The target is a small secreted protein from Sordariomycetes.

Target sequence: MIAPKVFALGSLVAGAIAGPVTAPSPVSEAEFNDIVKRAEGIHLVNCKDGATNIYSVVVYCANDSNCNFRPSSSNACYPTSGVMAWEGGGQSCGFSTGVYFSWNIQSDAQTKANYSKVGTGGNGFRDYTIYKDDQHHMYTDSDGHSCKSIYYAV

Starting binder sequence: VKKFFEEEEEELKKFEKEFKKEMKKARKKSGGNTREFFKKNPKARKEMQEMWRELSMMLEKLELKKQQ

This is the structural model for those sequences.
Amino acid sequence: MIAPKVFALGSLVAGAIAGPVTAPSPVSEAEFNDIVKRAEGIHLVNCKDGATNIYSVVVYCANDSNCNFRPSSSNACYPTSGVMAWEGGGQSCGFSTGVYFSWNIQSDAQTKANYSKVGTGGNGFRDYTIYKDDQHHMYTDSDGHSCKSIYYAV
Amino acid sequence: VKKFFEEEEEELKKFEKEFKKEMKKARKKSGGNTREFFKKNPKARKEMQEMWRELSMMLEKLELKKQQ
């Protein structure tokens, strides 16, 4: 059973949901939102041909603890036709679902220690803090290119 | 097994299509700034965020199976 009734989307945005949110959860709404924020993540990824970066991708991970595989097209956003200069002024990328991710990463971010705070981002639902990642391998694309995490947002 | 995935993929595409429609409505109502729409409508924000996470998780699961 793929689509429980909780996923009937036709009424949500057309009007404010009247009545209480009735999630059967022992945690408060604030605690649930905090748990959701800790589980998901966004990775700003460069993909390489040999030693040379050839393109970039914004990867959404609904479960960040298990996201080292090639993303679906709906969870991958290509901000430019080549390699993205992630640093500098505010930038954005739109997923095919209509959700955008925007980020602002400081120009000297690559001089910082791994896992330093280097920027902020948002997707319209929430704000993110952006950290310098350790450039670990996330996946190999269908053409054999190694794709590595340059920054992450949580 | 392949027949099962085709049925689930079709339902997931319908879910994604409906989600995309709702996001388009929010963008239209906010003049392109969905952040402002969701700030003014926090219940809708939470539910759309949860549905997006659910949709993304199901799409990831389906894509992973296709890569195997």
């Amino acid at each position: 059973m793929i689509a429980p009734k909780v996923f009937a989307l036709g009424s949500l945005v057309a009007g404010a949901i009247a009545g209480p949110v009735t999630a059967p959860s022992p945690v408060s709404e604030a605690e649930f939102n905090d748990i959701v924020k800790r589980a998901e993540g966004i990775h700003l990824v460069n993909c390489k041909d040999g030693a040379t970066n050839i393109y970039s991708v914004v990867v959404y991970c609904a479960n960040d603890s298990n996201c080292n595989f090639r993303p679906s097209s709906s969870n991958a956003c290509y901000p430019t036709s080549g390699v993205m200069a992630w640093e500098g002024g505010g930038q954005s990328c739109g997923f095919s679902t209509g959700v955008y991710f925007s980020w602002n990463i400081q120009s000297d971010a690559q001089t910082k220690a791994n896992y330093s705070k280097v920027g902020t981002g948002g997707n319209g639902f929430r704000d993110y803090t952006i950290y310098k990642d350790d450039q670990h391998h996330m996946y190999t694309d269908s053409d054999g290119h190694s794709c590595k995490s340059i920054y992450y947002a949580v | 097994v392949k027949k099962f995935f085709e049925e689930e993929e079709e339902e997931l595409k319908k879910f994604e299509k409906e989600f995309k429609k709702e996001m388009k409505k929010a963008r239209k109502k906010s003049g392109g700034n969905t952040r402002e729409f969701f700030k003014k409508n926090p219940k809708a924000r939470k539910e759309m965020q949860e549905m997006w996470r659910e949709l993304s998780m199901m799409l990831e699961k389906l894509e992973l199976k296709k890569q195997q």

Every structure described here, and every gain, loss or tie in binding, is computed rather than measured.

Does the binder variant Met51→Val with Trp52→Val retain less affinity than the starting design?

Prediction: Yes, it retains far less, and no reliable bound pose emerges. In the starting binder's third helix, Met51 touches target Leu9, while Trp52 lies against target Tyr60, Val99 and Phe125. Valine is short and ill suited to helices, so lost reach or a weakened helix could be responsible, though neither change is isolated. The starting design remains the incumbent, the best design so far.

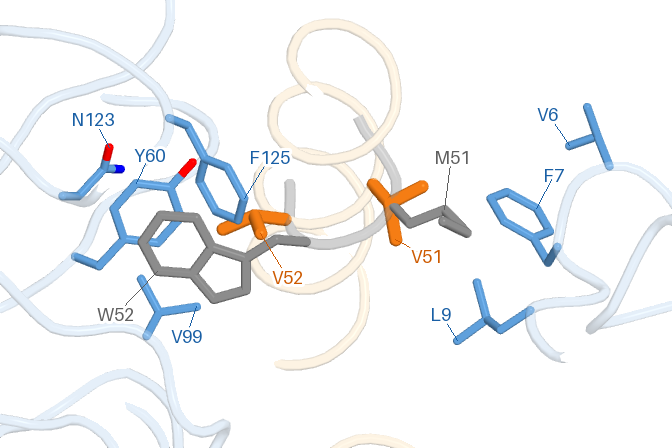
Met51→Val and Trp52→Val are laid onto the earlier pose near target Leu9, Tyr60, Val99 and Phe125, with old side chains gray, new ones orange and target residues blue. Throughout, dashed lines are the polar contacts of just the one model drawn; the discussion ignores those that don't recur across predictions.

Is Phe19→Leu in the binder expected to strengthen or weaken binding?

Prediction: It weakens binding greatly, leaving the binder's placement uncertain. Phe19 extends from the first helix onto target Thr97 and Val99. Leucine is also hydrophobic, which suggests that this spot needs the size or flat face of the ring.

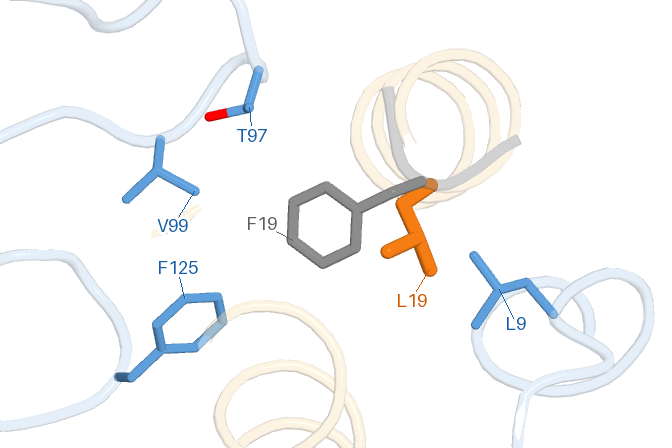
Phe19→Leu is overlaid on the earlier pose beside target Thr97 and Val99.

Does the binder change Glu47→Leu bring about stronger binding than the incumbent's?

Prediction: No, binding weakens sharply, with no dependable pose. Glu47, in the third helix, only grazes target Leu12, Ile17 and Val21. Leucine would seem to suit such nonpolar neighbors, so the contacts do not explain the loss.

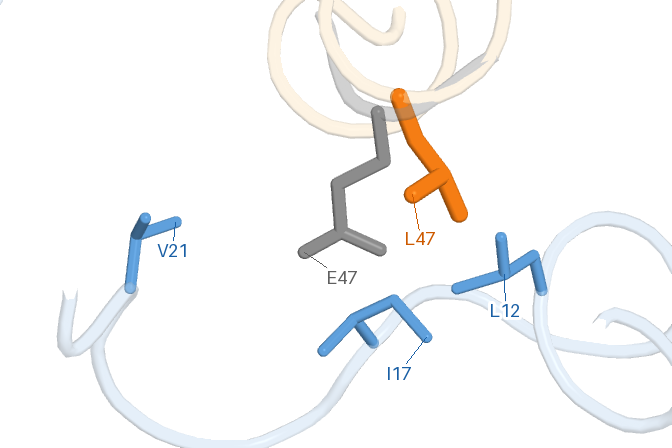
Glu47→Leu is placed on the earlier pose near target Leu12, Ile17 and Val21.

Is Glu63→Asn in the binder deleterious to binding?

Prediction: Yes, severely, and the complex cannot be modelled with confidence. Glu63 sits late in the third helix and rests on target Ser72. Asparagine is shorter and less favorable in a helix, and either property might matter here.

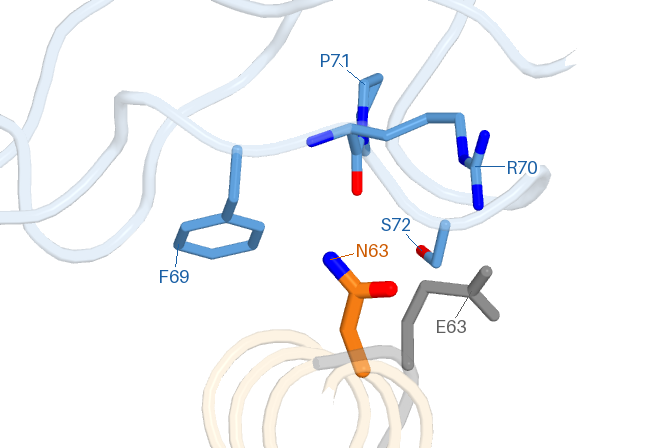
Glu63→Asn is laid onto the earlier pose by target Phe69, Arg70, Pro71 and Ser72.

Is the binder variant Glu47→Phe worth pursuing for binding?

Prediction: No, it binds far worse and has no clear docking position. An aromatic ring fares as poorly as leucine in place of the glutamate that skims target Leu12, Ile17 and Val21. Perhaps the charge, or simply a polar surface, helps to define how the binder sits.

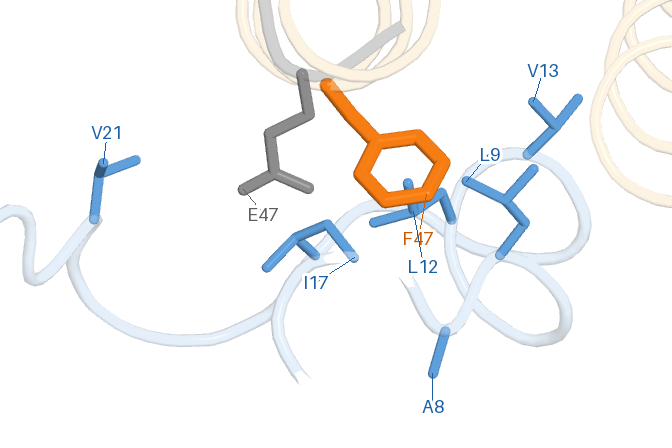
Glu47→Phe is superimposed on the earlier pose near target Leu9, Leu12, Ile17 and Val21.

Is binding preserved, improved or reduced following Glu18→Asp in the binder?

Prediction: Preserved. Glu18, in the first helix, leans on target Leu9, which the shorter aspartate hardly reaches. Elsewhere, binder Arg35 picks up a contact with target Gly124. Close packing at position 18 appears dispensable, but the change offers no clear gain and is not kept.

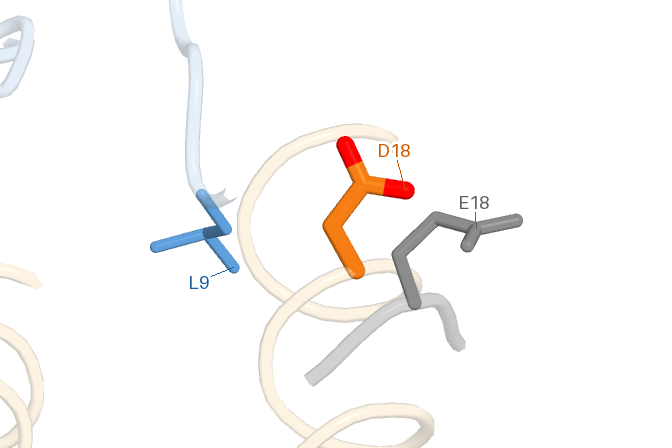
Glu18→Asp is shown beside target Leu9.

Does a binder with Glu18→Asp and Ser56→Asp retain less affinity than the incumbent?

Prediction: Yes, much less, with no trustworthy pose. Ser56, midway along the third helix, fits against target Tyr60 and hydrogen-bonds to target Asn75 through both backbone and side chain. Since Glu18→Asp alone is neutral, Ser56→Asp is the likely cause, perhaps because it forces a larger, charged group into a tight space.

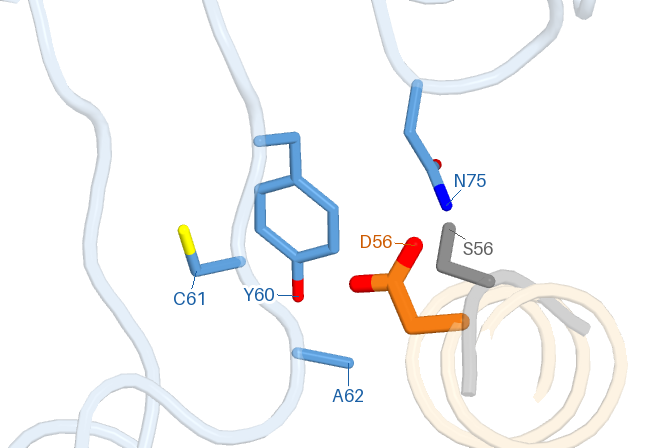
Ser56→Asp is overlaid on the earlier pose near target Tyr60, Ala62 and Asn75.

Are the binder changes Met48→Val and Ser56→Tyr expected to strengthen or weaken binding?

Prediction: They weaken it greatly, and the bound arrangement becomes uncertain. In the incumbent, Met48 touches target Leu12 and Phe125, and Ser56 meets target Tyr60 and Asn75. Valine may fall short where tyrosine may crowd, but their effects cannot be separated.

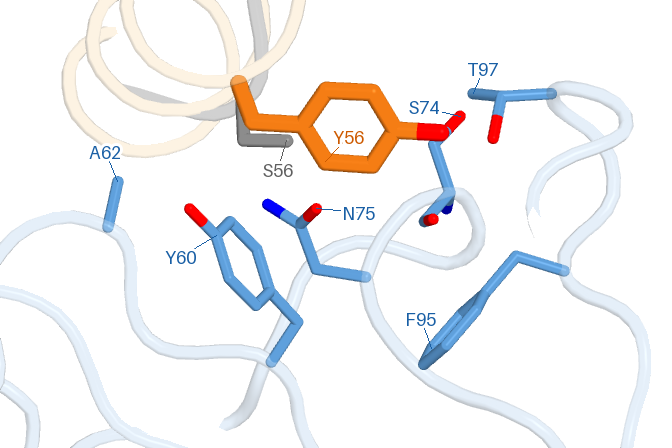
Ser56→Tyr is placed on the earlier pose among target Tyr60, Asn75 and Thr97.

Does Glu60→Gln in the binder bring about stronger binding?

Prediction: Yes, stronger binding results. Glu60, in the third helix, hydrogen-bonds to the backbone of target Ala62 and touches target Phe69. In a shifted pose, glutamine keeps both contacts and adds hydrogen bonds to the target backbone at Asn63 and Asn66. Its amide can donate hydrogen bonds as well as accept them, which plausibly suits this loop better than a carboxylate.

Binder Met57 also gains target Asn63, and binder Glu63 and Gln67 reach target Phe69, while binder Arg27 leaves target Tyr100. This variant becomes the incumbent.

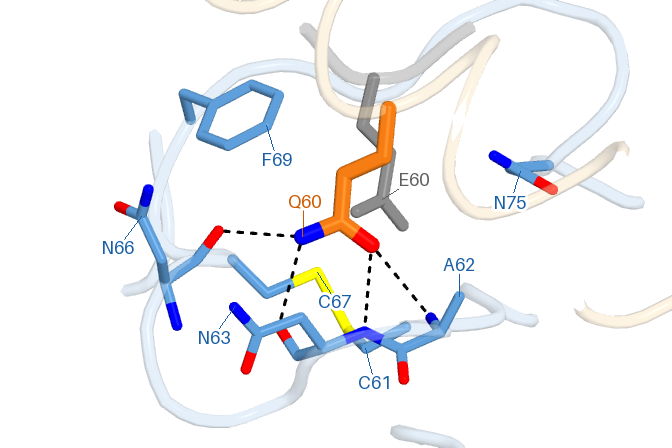
Glu60→Gln is shown with target Ala62, Asn63, Asn66 and Phe69.

Is pairing Leu59→Asn with Glu63→Tyr in the binder deleterious?

Prediction: No, it is neutral. Asn59 hydrogen-bonds to target Ser74, which leucine only brushes. Tyr63 keeps target Pro71 and Ser72, and trades contact with target Phe69 for a hydrogen bond to Arg70. Losses may offset these gains: binder Glu16 gives up its bond to target Ser74, and binder Gln60 its bonds to target Ala62 and Asn63. Neither change is kept.

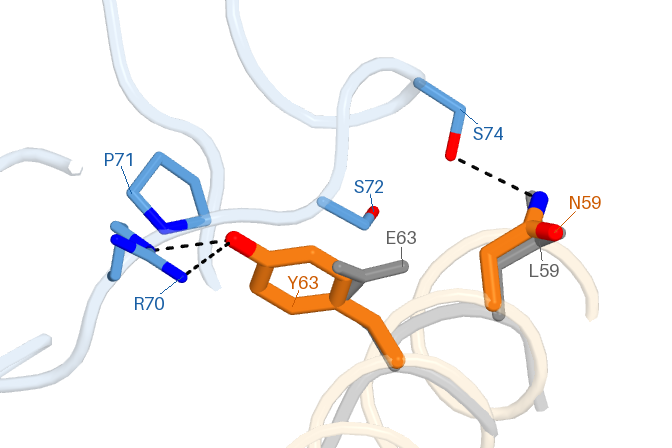
Leu59→Asn and Glu63→Tyr appear near target Arg70, Pro71, Ser72 and Ser74, with the old binder laid onto the new pose.

With Gln60 in place, is the binder change Glu47→Leu worth pursuing?

Prediction: No, it again binds far worse and lacks a credible pose. Glu47 makes no steady target contact in this incumbent, so its apparent importance remains unexplained by the interface.

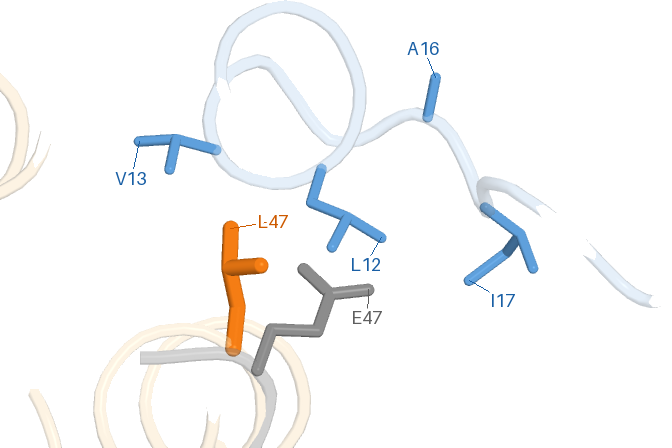
Glu47→Leu is laid onto the earlier pose near target Leu12, Val13, Ala16 and Ile17.

Is binding preserved, improved or reduced following Leu55→Lys and Gln60→His in the binder?

Prediction: Greatly reduced, with no reliable placement. Leu55 only skims target Thr97, whereas Gln60 bonds to the target backbone at Ala62, Asn63 and Asn66. A rigid histidine ring may not reproduce that geometry, though the new charge at position 55 could also be responsible.

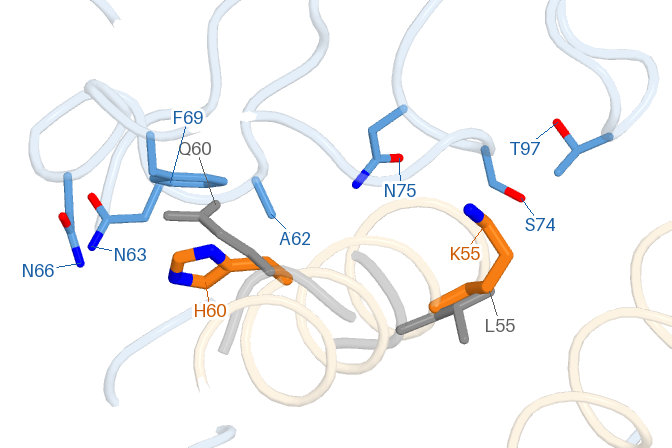
Leu55→Lys and Gln60→His are shown with target Ala62, Asn63, Asn66 and Thr97.

Does a binder with Met57→Asn and Gln67→Trp retain less affinity than the incumbent?

Prediction: Yes, far less. Met57 lies against target Ala62 and Asn63, while Gln67, near the binder's end, touches target Phe69 and bonds to the backbone of target Arg70. Neither replacement holds a steady contact. The pose moves, binder Arg53 leaves target Glu40, and binder Gln60 loses its bonds to target Ala62 and Asn63. Either change might loosen this stretch of the third helix.

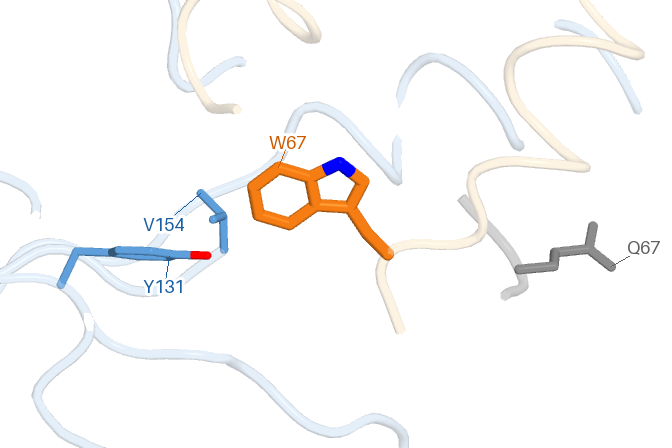
Gln67→Trp appears near target Tyr131 and Val154, with the old binder laid onto the new pose.

Are Met48→Leu and Trp52→Met in the binder expected to strengthen or weaken binding?

Prediction: Neither; binding stays about the same, although the pose shifts. Leu48 still touches target Phe125, and Met52 keeps target Tyr60, Val99 and Phe125 while losing Thr97. Set beside the earlier valine variants, this suggests that nonpolar side chains with enough reach can serve here, even without a ring. The incumbent stands.

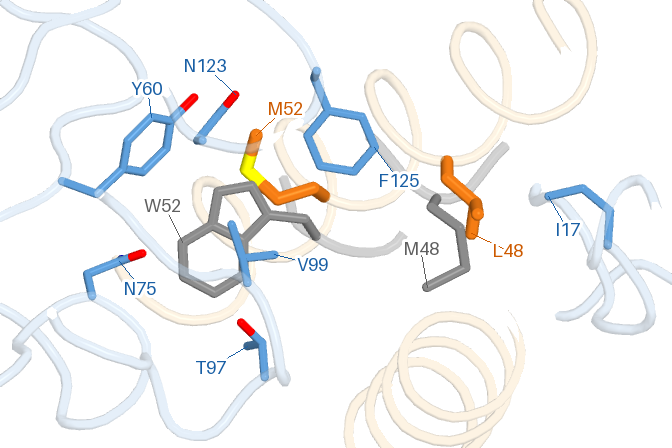
Met48→Leu and Trp52→Met are shown against target Tyr60, Val99 and Phe125.

Do the binder changes Arg45→Tyr and Glu63→Asp bring about stronger binding?

Prediction: No, binding weakens drastically and no convincing pose remains. Arg45, early in the third helix, rests on target Phe125, and Glu63 on target Phe69, Pro71 and Ser72. Aspartate shortens position 63 as asparagine does, which fits a need for reach, but Tyr45 may share the blame.

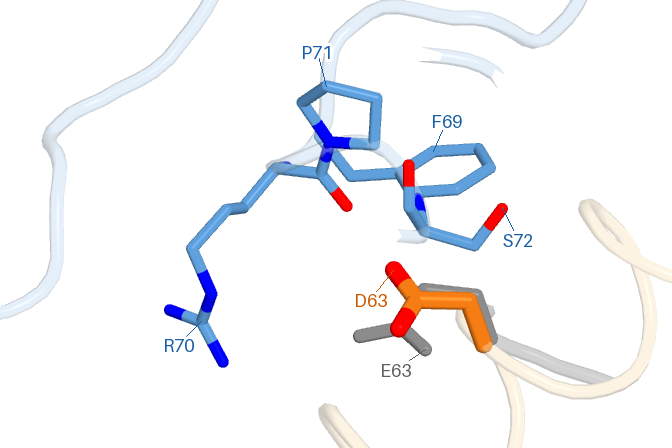
Glu63→Asp is overlaid on the earlier pose beside target Phe69, Pro71 and Ser72.

Is combining Thr34→Val with Leu64→Glu in the binder deleterious?

Prediction: No, it is advantageous. Val34, in the second helix, lightly touches target Gly124, where threonine has no steady contact. Glu64 lies on target Phe69 as leucine does, and its carboxylate may suit the polar loop nearby.

As the pose adjusts, binder Glu16 bonds to target Ser96 and binder Arg27 to the backbone of target Gly98, while binder Gln60 loses its bonds to target Ala62 and Asn63. The gain cannot be assigned to either change alone, and both enter the incumbent.

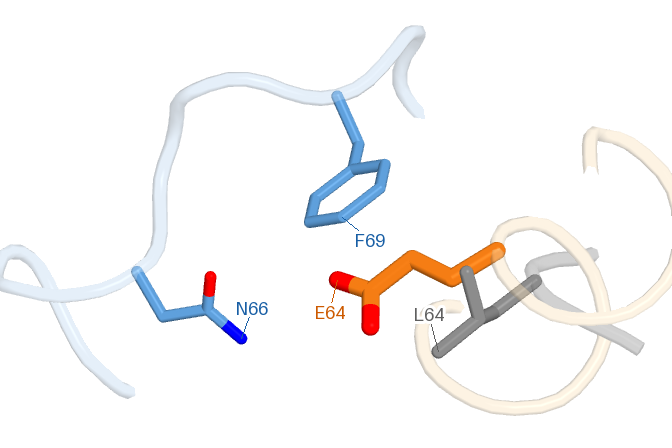
Leu64→Glu is shown beside target Asn66 and Phe69.

Is the binder variant Ala26→Val with Gln49→Tyr worth pursuing?

Prediction: Yes, it binds better. Tyr49, in the third helix, keeps glutamine's contact with target Phe125, reaches target Arg126 and hydrogen-bonds to target Glu40. In the first helix, Ala26 grazes target Val13, but Val26 has no steady partner.

In the altered pose, binder Arg45 bonds to the backbone of target Phe125 and binder Gln60 regains target Ala62, while binder Met48 and Met51 leave target Leu12. Tyrosine's ring and hydroxyl offer a plausible explanation, but that change is not tested alone. Both are carried forward.

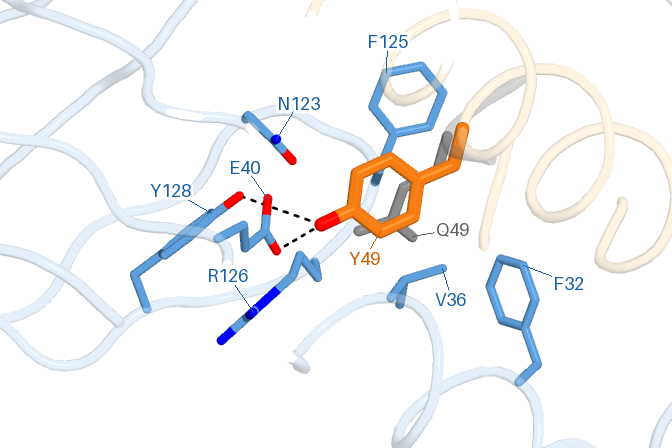
Gln49→Tyr is shown among target Glu40, Phe125 and Arg126.

Is binding preserved, improved or reduced following Phe15→Leu in the binder?

Prediction: Preserved. Phe15, in the first helix, has no lasting contact in the incumbent. Leucine meets target Ile2 and Val6 in a shifted pose, but touching the target's N-terminal segment seems to add little. The change is not adopted.

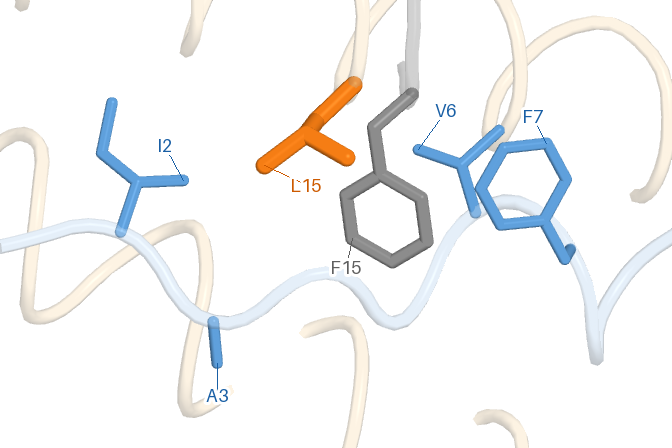
Phe15→Leu is shown near target Ile2 and Val6.

Does the binder variant Ser56→Gly retain less affinity than the incumbent?

Prediction: No, it retains about the same. Glycine loses the packing against target Tyr60 and the side-chain bond to target Asn75, but keeps the backbone bond. The pose moves, bringing binder Phe15, Met51 and Trp52 against target Pro4, Phe7 and Phe95, respectively. Given the aspartate and tyrosine variants, small size probably matters more here than the hydroxyl. The incumbent keeps serine.

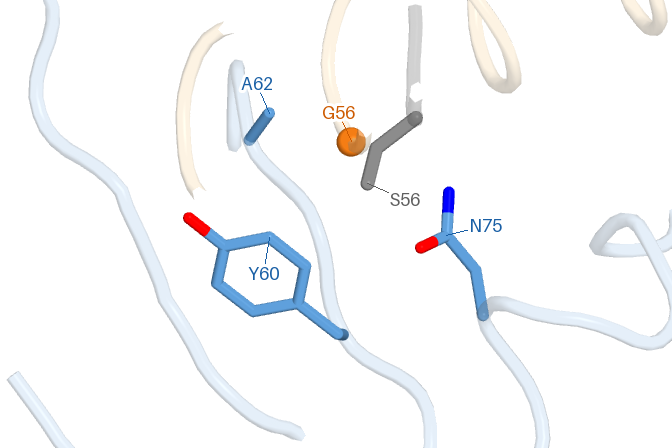
Ser56→Gly is shown with target Tyr60, Ala62 and Asn75.

The best design overall carries Ala26→Val, Thr34→Val, Gln49→Tyr, Glu60→Gln and Leu64→Glu. It is predicted to bind far better than the starting design, with a confidently modelled interface.

Final binder sequence: VKKFFEEEEEELKKFEKEFKKEMKKVRKKSGGNVREFFKKNPKARKEMYEMWRELSMMLQKLEEKKQQ

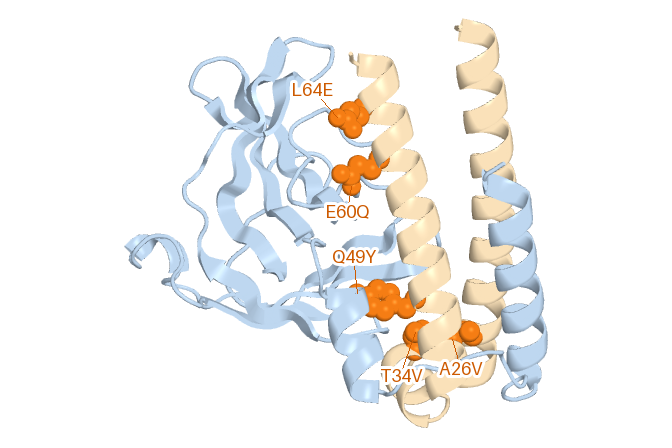
The final complex shows the target in pale blue and the binder in pale orange, with changed side chains as orange spheres.

The predictions favor a binder that covers target Tyr60, Thr97, Val99 and Phe125 with substantial nonpolar side chains. Binder Phe19, Met23, Phe38, Met48 and Trp52 supply this cover, and leucine at 48 with methionine at 52 is tolerated. Around that patch, binder Tyr49 bonds to target Glu40, binder Glu16 to target Ser74 and Ser96, and binder Arg35 forms a salt bridge with target Asp127.

Along the target's Ala62 to Asn75 loop, the favored binder has a small residue at 56, glutamine at 60 for backbone hydrogen bonds, and a long side chain at 63. It keeps Met57 and Gln67, and its Glu64 bonds to target Asn66 in the final model.

The predictions argue against leucine at binder position 19, hydrophobic replacements for Glu47, aspartate at 56 and asparagine at 63. With less certainty, because they occur only in pairs, they also disfavor valine at 48, 51 or 52, tyrosine at 56 and histidine at 60.